# Mutating a nanobody against a DUF1918 protein

The target is a DUF1918 domain-containing protein from Actinomycetes.

Target sequence: MFARVGDRLMVRSTHVGGPIRDGEILEVRHGDGSPPYLVRWSDTGHEALVFPGPDAEVQHFDHHVS

Starting nanobody, numbered sequentially: EVQLVESGGGLVQAGDSLRLSCTASGRISGNYLSAWFRQAPGKEREFVSVIDWIEGPTDYADSVRGRFSISADSAKNTVYLQMNSLKPEDTAVYYCAVGKAPPGILSRSEDYYDHWGQGTQVTVSS

Here is the predicted structure of the unmutated complex.
Amino acid sequence: MFARVGDRLMVRSTHVGGPIRDGEILEVRHGDGSPPYLVRWSDTGHEALVFPGPDAEVQHFDHHVS
Amino acid sequence: EVQLVESGGGLVQAGDSLRLSCTASGRISGNYLSAWFRQAPGKEREFVSVIDWIEGPTDYADSVRGRFSISADSAKNTVYLQMNSLKPEDTAVYYCAVGKAPPGILSRSEDYYDHWGQGTQVTVSS
Repeated sequence: MFARVGDRLMVRSTHVGGPIRDGEILEVRHGDGSPPYLVRWSDTGHEALVFPGPDAEVQHFDHHVS
Repeated sequence: EVQLVESGGGLVQAGDSLRLSCTASGRISGNYLSAWFRQAPGKEREFVSVIDWIEGPTDYADSVRGRFSISADSAKNTVYLQMNSLKPEDTAVYYCAVGKAPPGILSRSEDYYDHWGQGTQVTVSS
């Protein structure tokens, strides 16, 4: 898994049919972009250090403006 | 019901070390986070450090990273905060807190934590 600051982390609920939670990645601690990530949750604005599980995805923002 | 008791606070000089303890009484089941927060006079309570009790990952506020170390002893139901190279700006009441954790998420928000200790005063003189 690879991410940069400004990407979005998508995390599924632990129960079936539950809502997807998302947050902005504020900090990437490893130079290769690997987890963990410091995330600000979009629903609460609260911060957490996240070690993503298999259900998590990184949504990359388009950093190439043409 | 879980009750948390902090100990180890006191008056020390800048550069000194202290070790805080937080002992839980009562039953804790499942995955739990244990965290330290602190509140200096006239300021809002702020995150200091957190540990996942079962899996072991930790996190620290930037202001304490490299100086403070959080650990847990499950046999004693106790969480420790080792505070090295103390500075006057570390002066605060230190609270321990416990909350249930989803796997792999170490919350820095005090709203996440269900049980809180009464606090222990740490004073660092210059």

All structures and binding outcomes here are computed predictions, not measurements.

## Candidate 1: L106F and D111E

In the binder's CDR3 loop, Leu106 makes a backbone hydrogen bond with target Leu49 and packs against Leu49 and Phe51. Binder Asp111 rests on target His46. Would L106F with D111E disrupt binding?

Result: Yes, predicted binding falls, and no reliable pose emerges. Both side chains grow, so crowding is possible. The starting design remains the incumbent, the best so far.

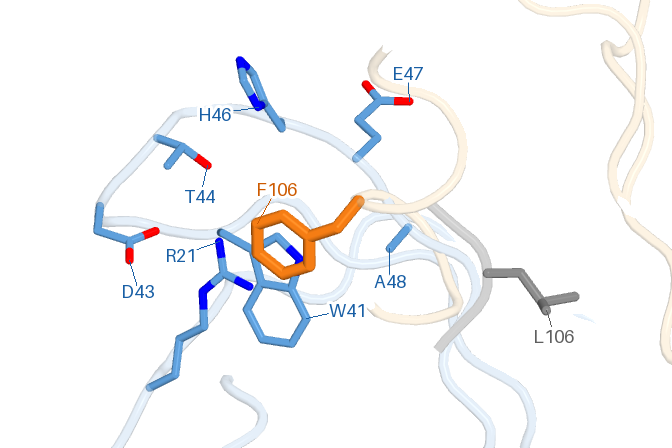
L106F near target Trp41, His46 and Glu47, overlaid on the earlier pose (old side chain gray, new orange, target blue). The close-ups each come from a single predicted structure, whose polar contacts are dashed; the discussion ignores those that don't recur across predictions.

## Candidate 2: S107K and D111N

CDR3's Ser107 grazes target Glu47 and Ala48, while Asp111 meets target His46. Would S107K with D111N leave binding unaffected?

Result: No, binding is predicted to drop, with the pose uncertain. Both mutations make the loop more positive, which may suit this surface poorly.

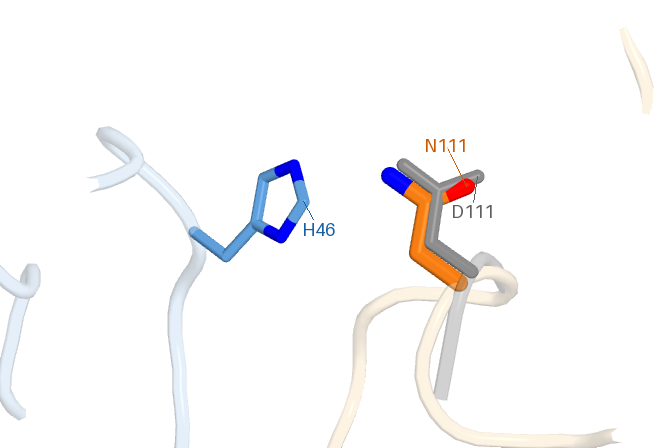
D111N beside target His46, overlaid on the earlier pose.

## Candidate 3: D59Y and G104V

CDR2's Asp59 forms a salt bridge with target Arg29 and packs against Leu49. CDR3's Gly104 bonds to the backbone of target Phe51. Do D59Y and G104V damage binding?

Result: They do; modelled binding suffers and no convincing pose appears. Tyrosine cannot form the salt bridge, and valine restricts the backbone. Either could matter.

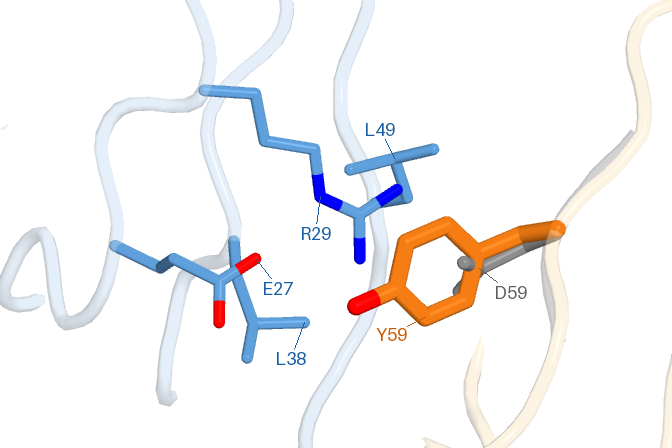
D59Y near target Arg29 and Leu49, overlaid on the earlier pose.

## Candidate 4: G104Y and L106I

Gly104 and Leu106 hydrogen-bond to the backbone at target Phe51 and Leu49, respectively. Is binding lower or higher after G104Y and L106I?

Result: Lower, the model predicts, without settling on a pose. Added bulk at 104 or branching near the backbone at 106 might disturb this pairing.

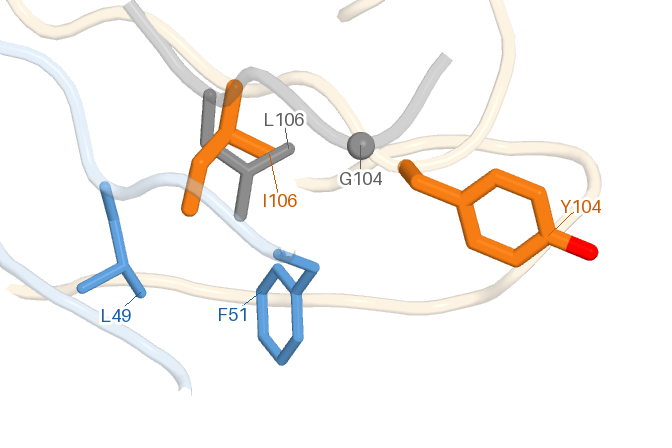
G104Y and L106I by target Leu49 and Phe51, overlaid on the earlier pose.

## Candidate 5: P102E and Y112N

Neither Pro102 nor Tyr112, both in CDR3, touches the target consistently. Do P102E and Y112N help or harm?

Result: They help predicted binding, and this becomes the incumbent. Glu102 brushes target Arg21, while Asn112 makes no lasting contact. Charge attraction may contribute, but these sparse contacts cannot assign credit.

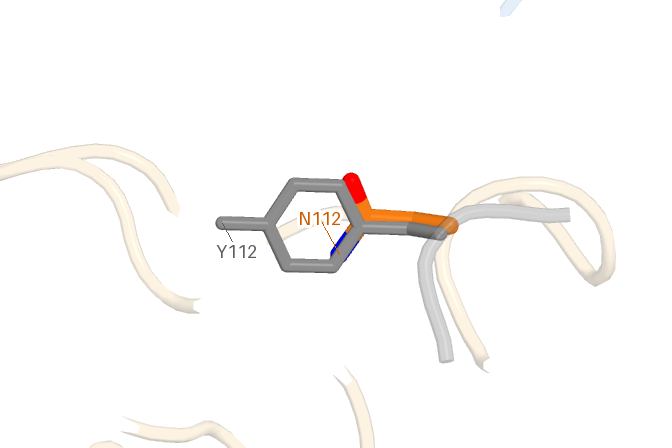
Y112N, with no target residue close enough to draw.

## Candidate 6: S107E

Binder Ser107 only skims target Glu47 and Ala48. Does S107E cost anything in binding?

Result: No, it gains predicted binding and joins the incumbent. Glu107 forms a salt bridge with target Arg21 and a hydrogen bond with Trp41. Its longer, acidic side chain apparently reaches partners that serine cannot.

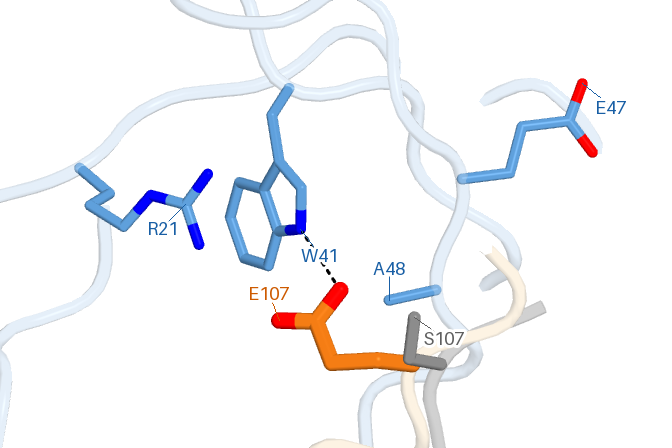
S107E with target Arg21, Trp41, Glu47 and Ala48.

## Candidate 7: I54R

CDR2's Ile54 has no persistent target contact. Would I54R disrupt binding?

Result: No, computed binding looks undisturbed. Arg54 also finds no steady partner, and the incumbent keeps isoleucine.

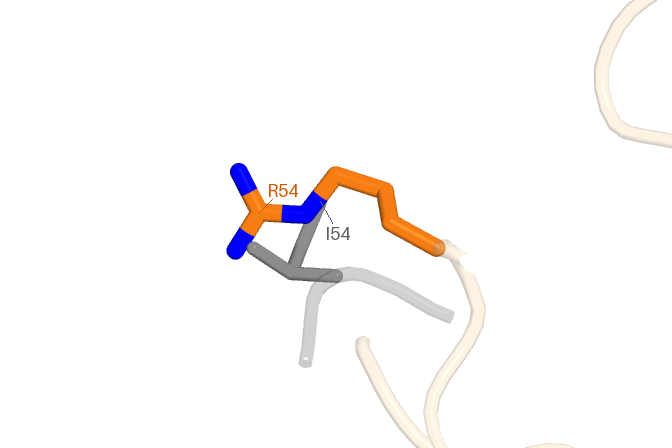
I54R, with the old binder overlaid on the new pose and no target residue nearby.

## Candidate 8: R108N and D111S

CDR3's Arg108 packs against target Leu38 and Glu47, bonds to Glu47's backbone, and lies near the like-charged Arg29. Asp111 now both packs against and hydrogen-bonds to target His46. Would R108N with D111S leave binding unaffected?

Result: No, expected binding drops. Both hydrogen bonds survive, but Asn108 loses Leu38 and Ser111 no longer packs against His46. The shorter side chains probably cover too little surface.

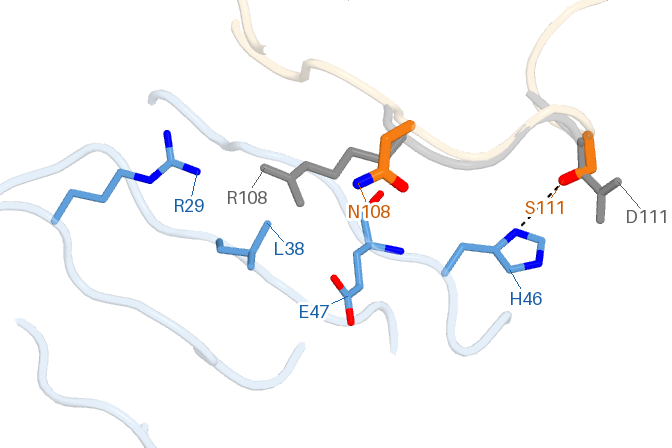
R108N and D111S with target Arg29, Leu38, His46 and Glu47.

## Candidate 9: P57I and T58F

In CDR2, Pro57 lies against target Phe51, and Thr58 scarcely meets target Leu49. Do P57I and T58F damage binding?

Result: They don't; predicted binding improves, giving a new incumbent. Ile57 still packs against Phe51, Phe58 only grazes Leu49, and binder Arg108 gains packing against target Ala48. A better hydrophobic fit is plausible, though neither mutation is isolated.

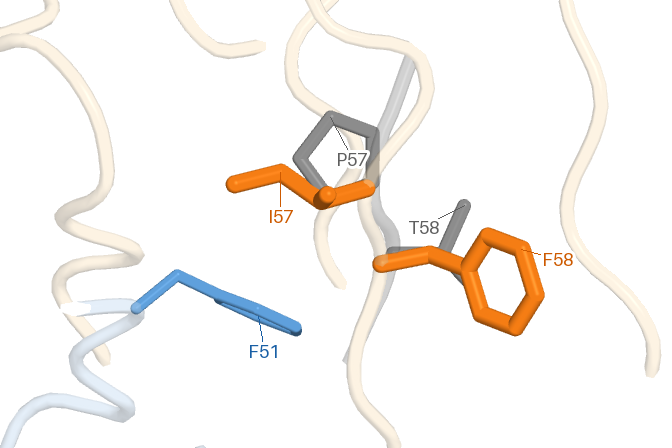
P57I and T58F with target Phe51.

## Candidate 10: E107G and D111G

Binder Glu107 engages target Arg21 and Trp41, and Asp111 holds target His46. Is binding lower or higher after E107G and D111G?

Result: Far lower in the prediction, with no dependable pose. Two glycines remove both acidic side chains and may also loosen the loop.

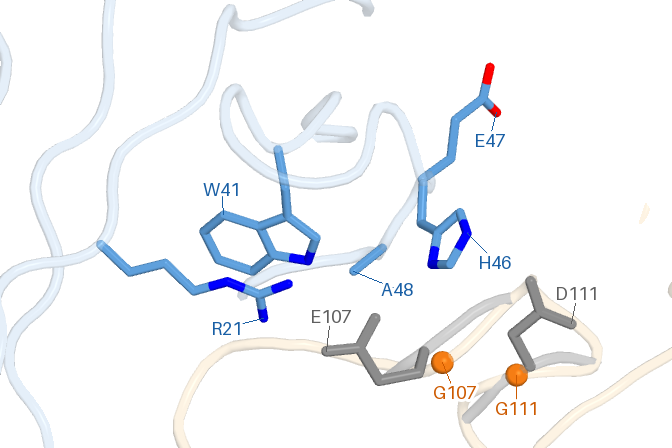
E107G and D111G near target Arg21, Trp41 and His46, overlaid on the earlier pose.

## Candidate 11: G104V and R108G

Gly104 bonds to target Phe51's backbone. Arg108 bonds to target Glu47's and packs against Leu38 and Ala48. Do G104V and R108G help or harm?

Result: They harm predicted binding greatly, leaving the pose unresolved. Valine may strain one end of this segment while glycine strips packing from the other.

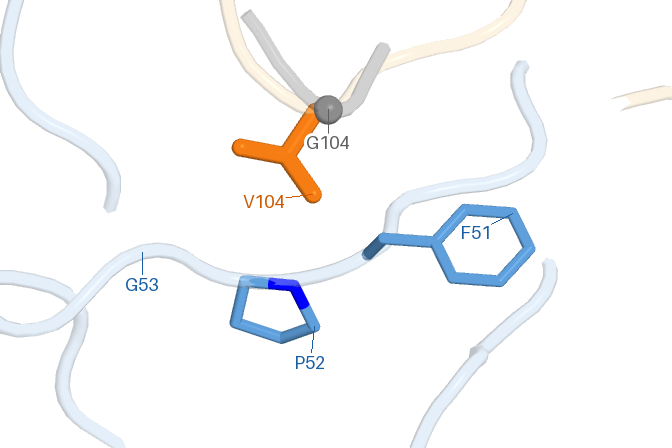
G104V by target Phe51, Pro52 and Gly53, overlaid on the earlier pose.

## Candidate 12: I54R

Binder Ile54 still lacks a steady target contact. Does I54R cost anything now that nearby positions 57 and 58 have changed?

Result: No, modelled binding holds. Arg54 again stays unengaged, suggesting this position contributes little. The incumbent stands.

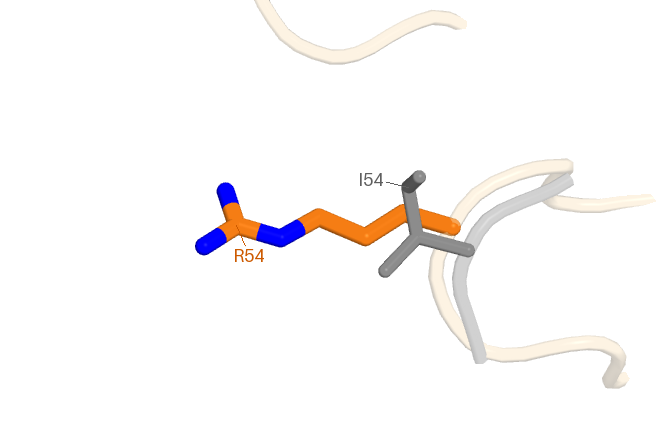
I54R, with no target residue within drawing range.

## Candidate 13: E110S

CDR3's Glu110 makes no regular contact with the target. Would E110S disrupt binding?

Result: No, predicted binding is about the same, and the incumbent stays. Ser110 is equally unengaged, although binder Ile105 loses its packing against target Val50. This particular negative charge seems dispensable.

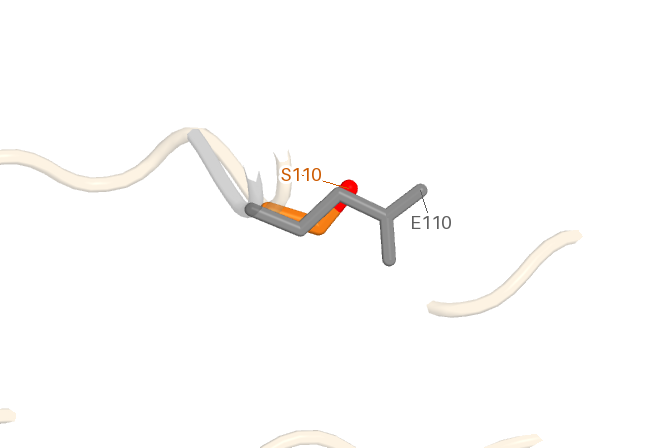
E110S, with no target residue near enough to show.

## Candidate 14: R108E

Binder Arg108 contacts target Leu38, Ala48 and Glu47's backbone, close to the positive Arg29. Would reversing its charge with R108E leave binding unaffected?

Result: No, computed binding drops sharply. Glu108 merely brushes target Arg29, Leu38, Glu47 and Leu49, losing the packing and backbone bond. Arginine's fit apparently outweighs any repulsion from Arg29, and Glu47 may repel the new acid.

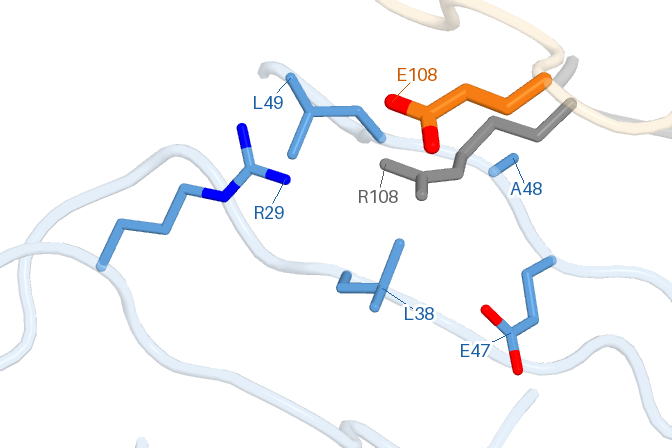
R108E with target Arg29, Leu38, Glu47, Ala48 and Leu49.

## Candidate 15: L106Y and D111G

Leu106 now packs only against target Leu49, retaining their backbone bond, while Asp111 holds target His46. Do L106Y and D111G damage binding?

Result: They do; predicted binding suffers badly. Tyr106 keeps those contacts and adds target Phe51, but Gly111 loses His46 and binder Arg108 loses Ala48. Those losses may outweigh the extra packing, or tyrosine may itself displace the loop.

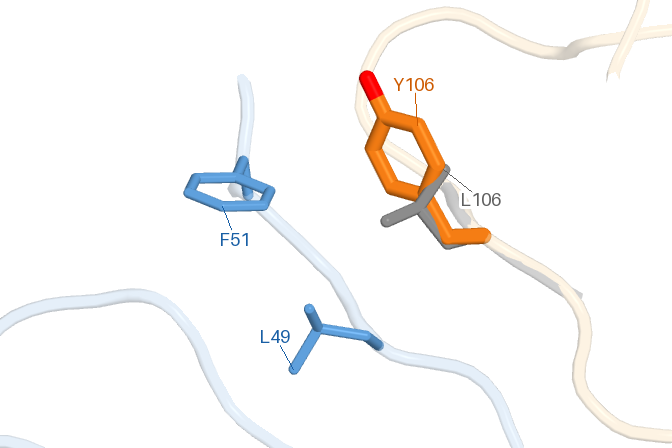
L106Y with target Leu49 and Phe51.

## Candidate 16: R108K and S109N

Arg108 spans target Leu38, Glu47 and Ala48, and neighboring Ser109 sits against target His46. Is binding lower or higher after R108K and S109N?

Result: Much lower, by prediction, and no trustworthy pose forms. Lysine keeps the charge but lacks arginine's broad, flat tip, while asparagine might crowd His46.

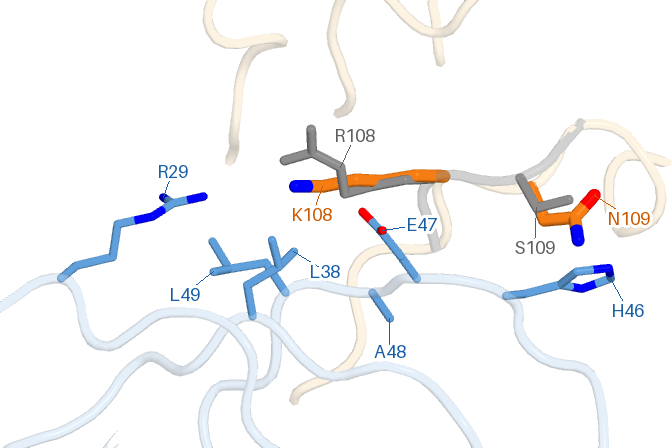
R108K and S109N near target Leu38, His46 and Glu47, overlaid on the earlier pose.

## Candidate 17: G104D and L106T

Binder Gly104 and Leu106 pair with the target backbone at Phe51 and Leu49. Do G104D and L106T help or harm?

Result: They harm modelled binding severely, and the pose is uncertain. Polar side chains may suit this hydrophobic patch poorly, and position 104 may need glycine's flexibility.

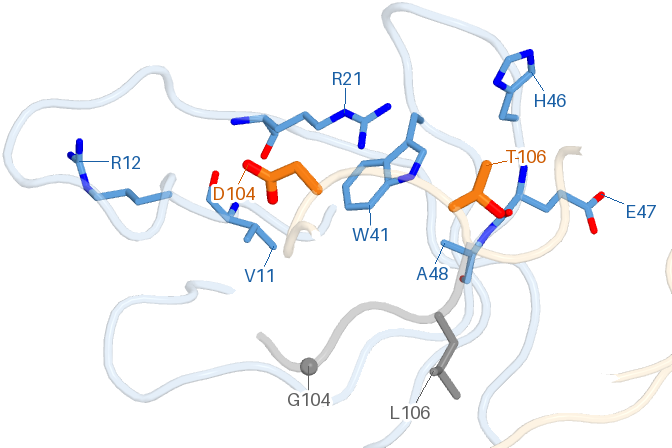
G104D and L106T near target Arg21, Trp41 and His46, overlaid on the earlier pose.

## Candidate 18: L106F and R108K

Binder Leu106 and Arg108 hold the target strand at Leu49, Ala48 and Glu47. Do L106F and R108K cost anything in binding?

Result: Yes, much predicted binding is lost, with no credible pose. Hydrophobicity and charge are preserved, so side-chain shape probably matters at one or both positions.

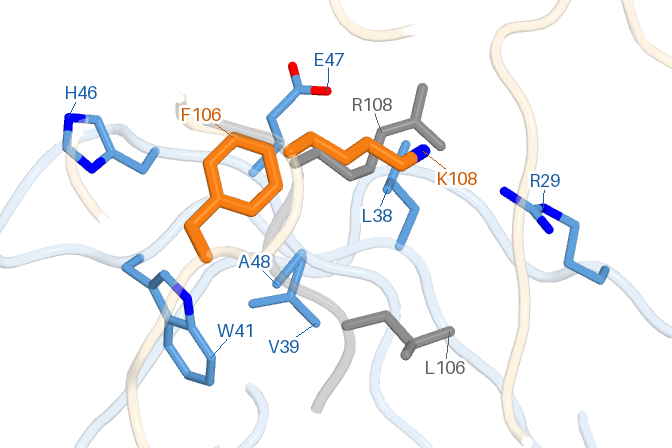
L106F and R108K near target Leu38, Trp41 and Glu47, overlaid on the earlier pose.

## What this target wants

The best design is candidate 9, carrying P57I, T58F, P102E, S107E and Y112N. Its predicted binding is far better than the starting design's, with moderate confidence in the modelled interface.

Final sequence: EVQLVESGGGLVQAGDSLRLSCTASGRISGNYLSAWFRQAPGKEREFVSVIDWIEGIFDYADSVRGRFSISADSAKNTVYLQMNSLKPEDTAVYYCAVGKAEPGILERSEDNYDHWGQGTQVTVSS

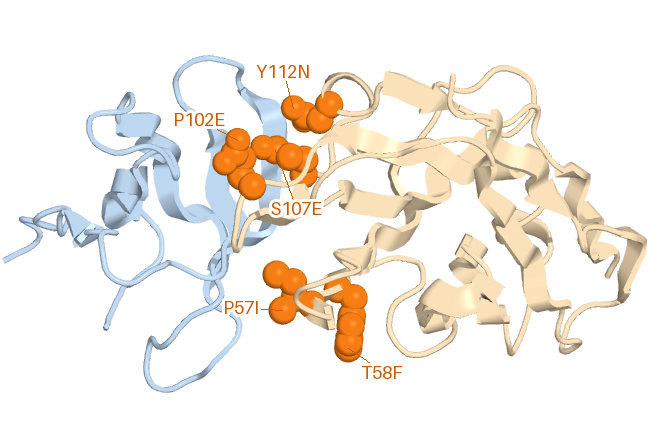
The final complex, with the target pale blue, the binder pale orange and mutated side chains as orange spheres.

The predictions favor a CDR3 that pairs its backbone with target Glu47, Leu49 and Phe51 through Arg108, Leu106 and Gly104. They favor arginine's long side chain at 108, leucine at 106 and glycine at 104, though only 108 was mutated alone. Between them, hydrophobic Ile105 covers target Trp41 and Val50, and Glu107 reaches Arg21 and Trp41, the one gain traceable to a single mutation.

Around this core, the favored design places Pro103 against target Thr14, and small Ser109 and acidic Asp111 against His46. In CDR2, it sets hydrophobic Ile57 on target Phe51 and Asp59 opposite Arg29. Positions 54 and 110 tolerate the substitutions tried.

The predictions discourage reversing the charge at 108. They also disfavor every combination tried that replaces Gly104, Leu106, Arg108 or Asp111, even with similar side chains.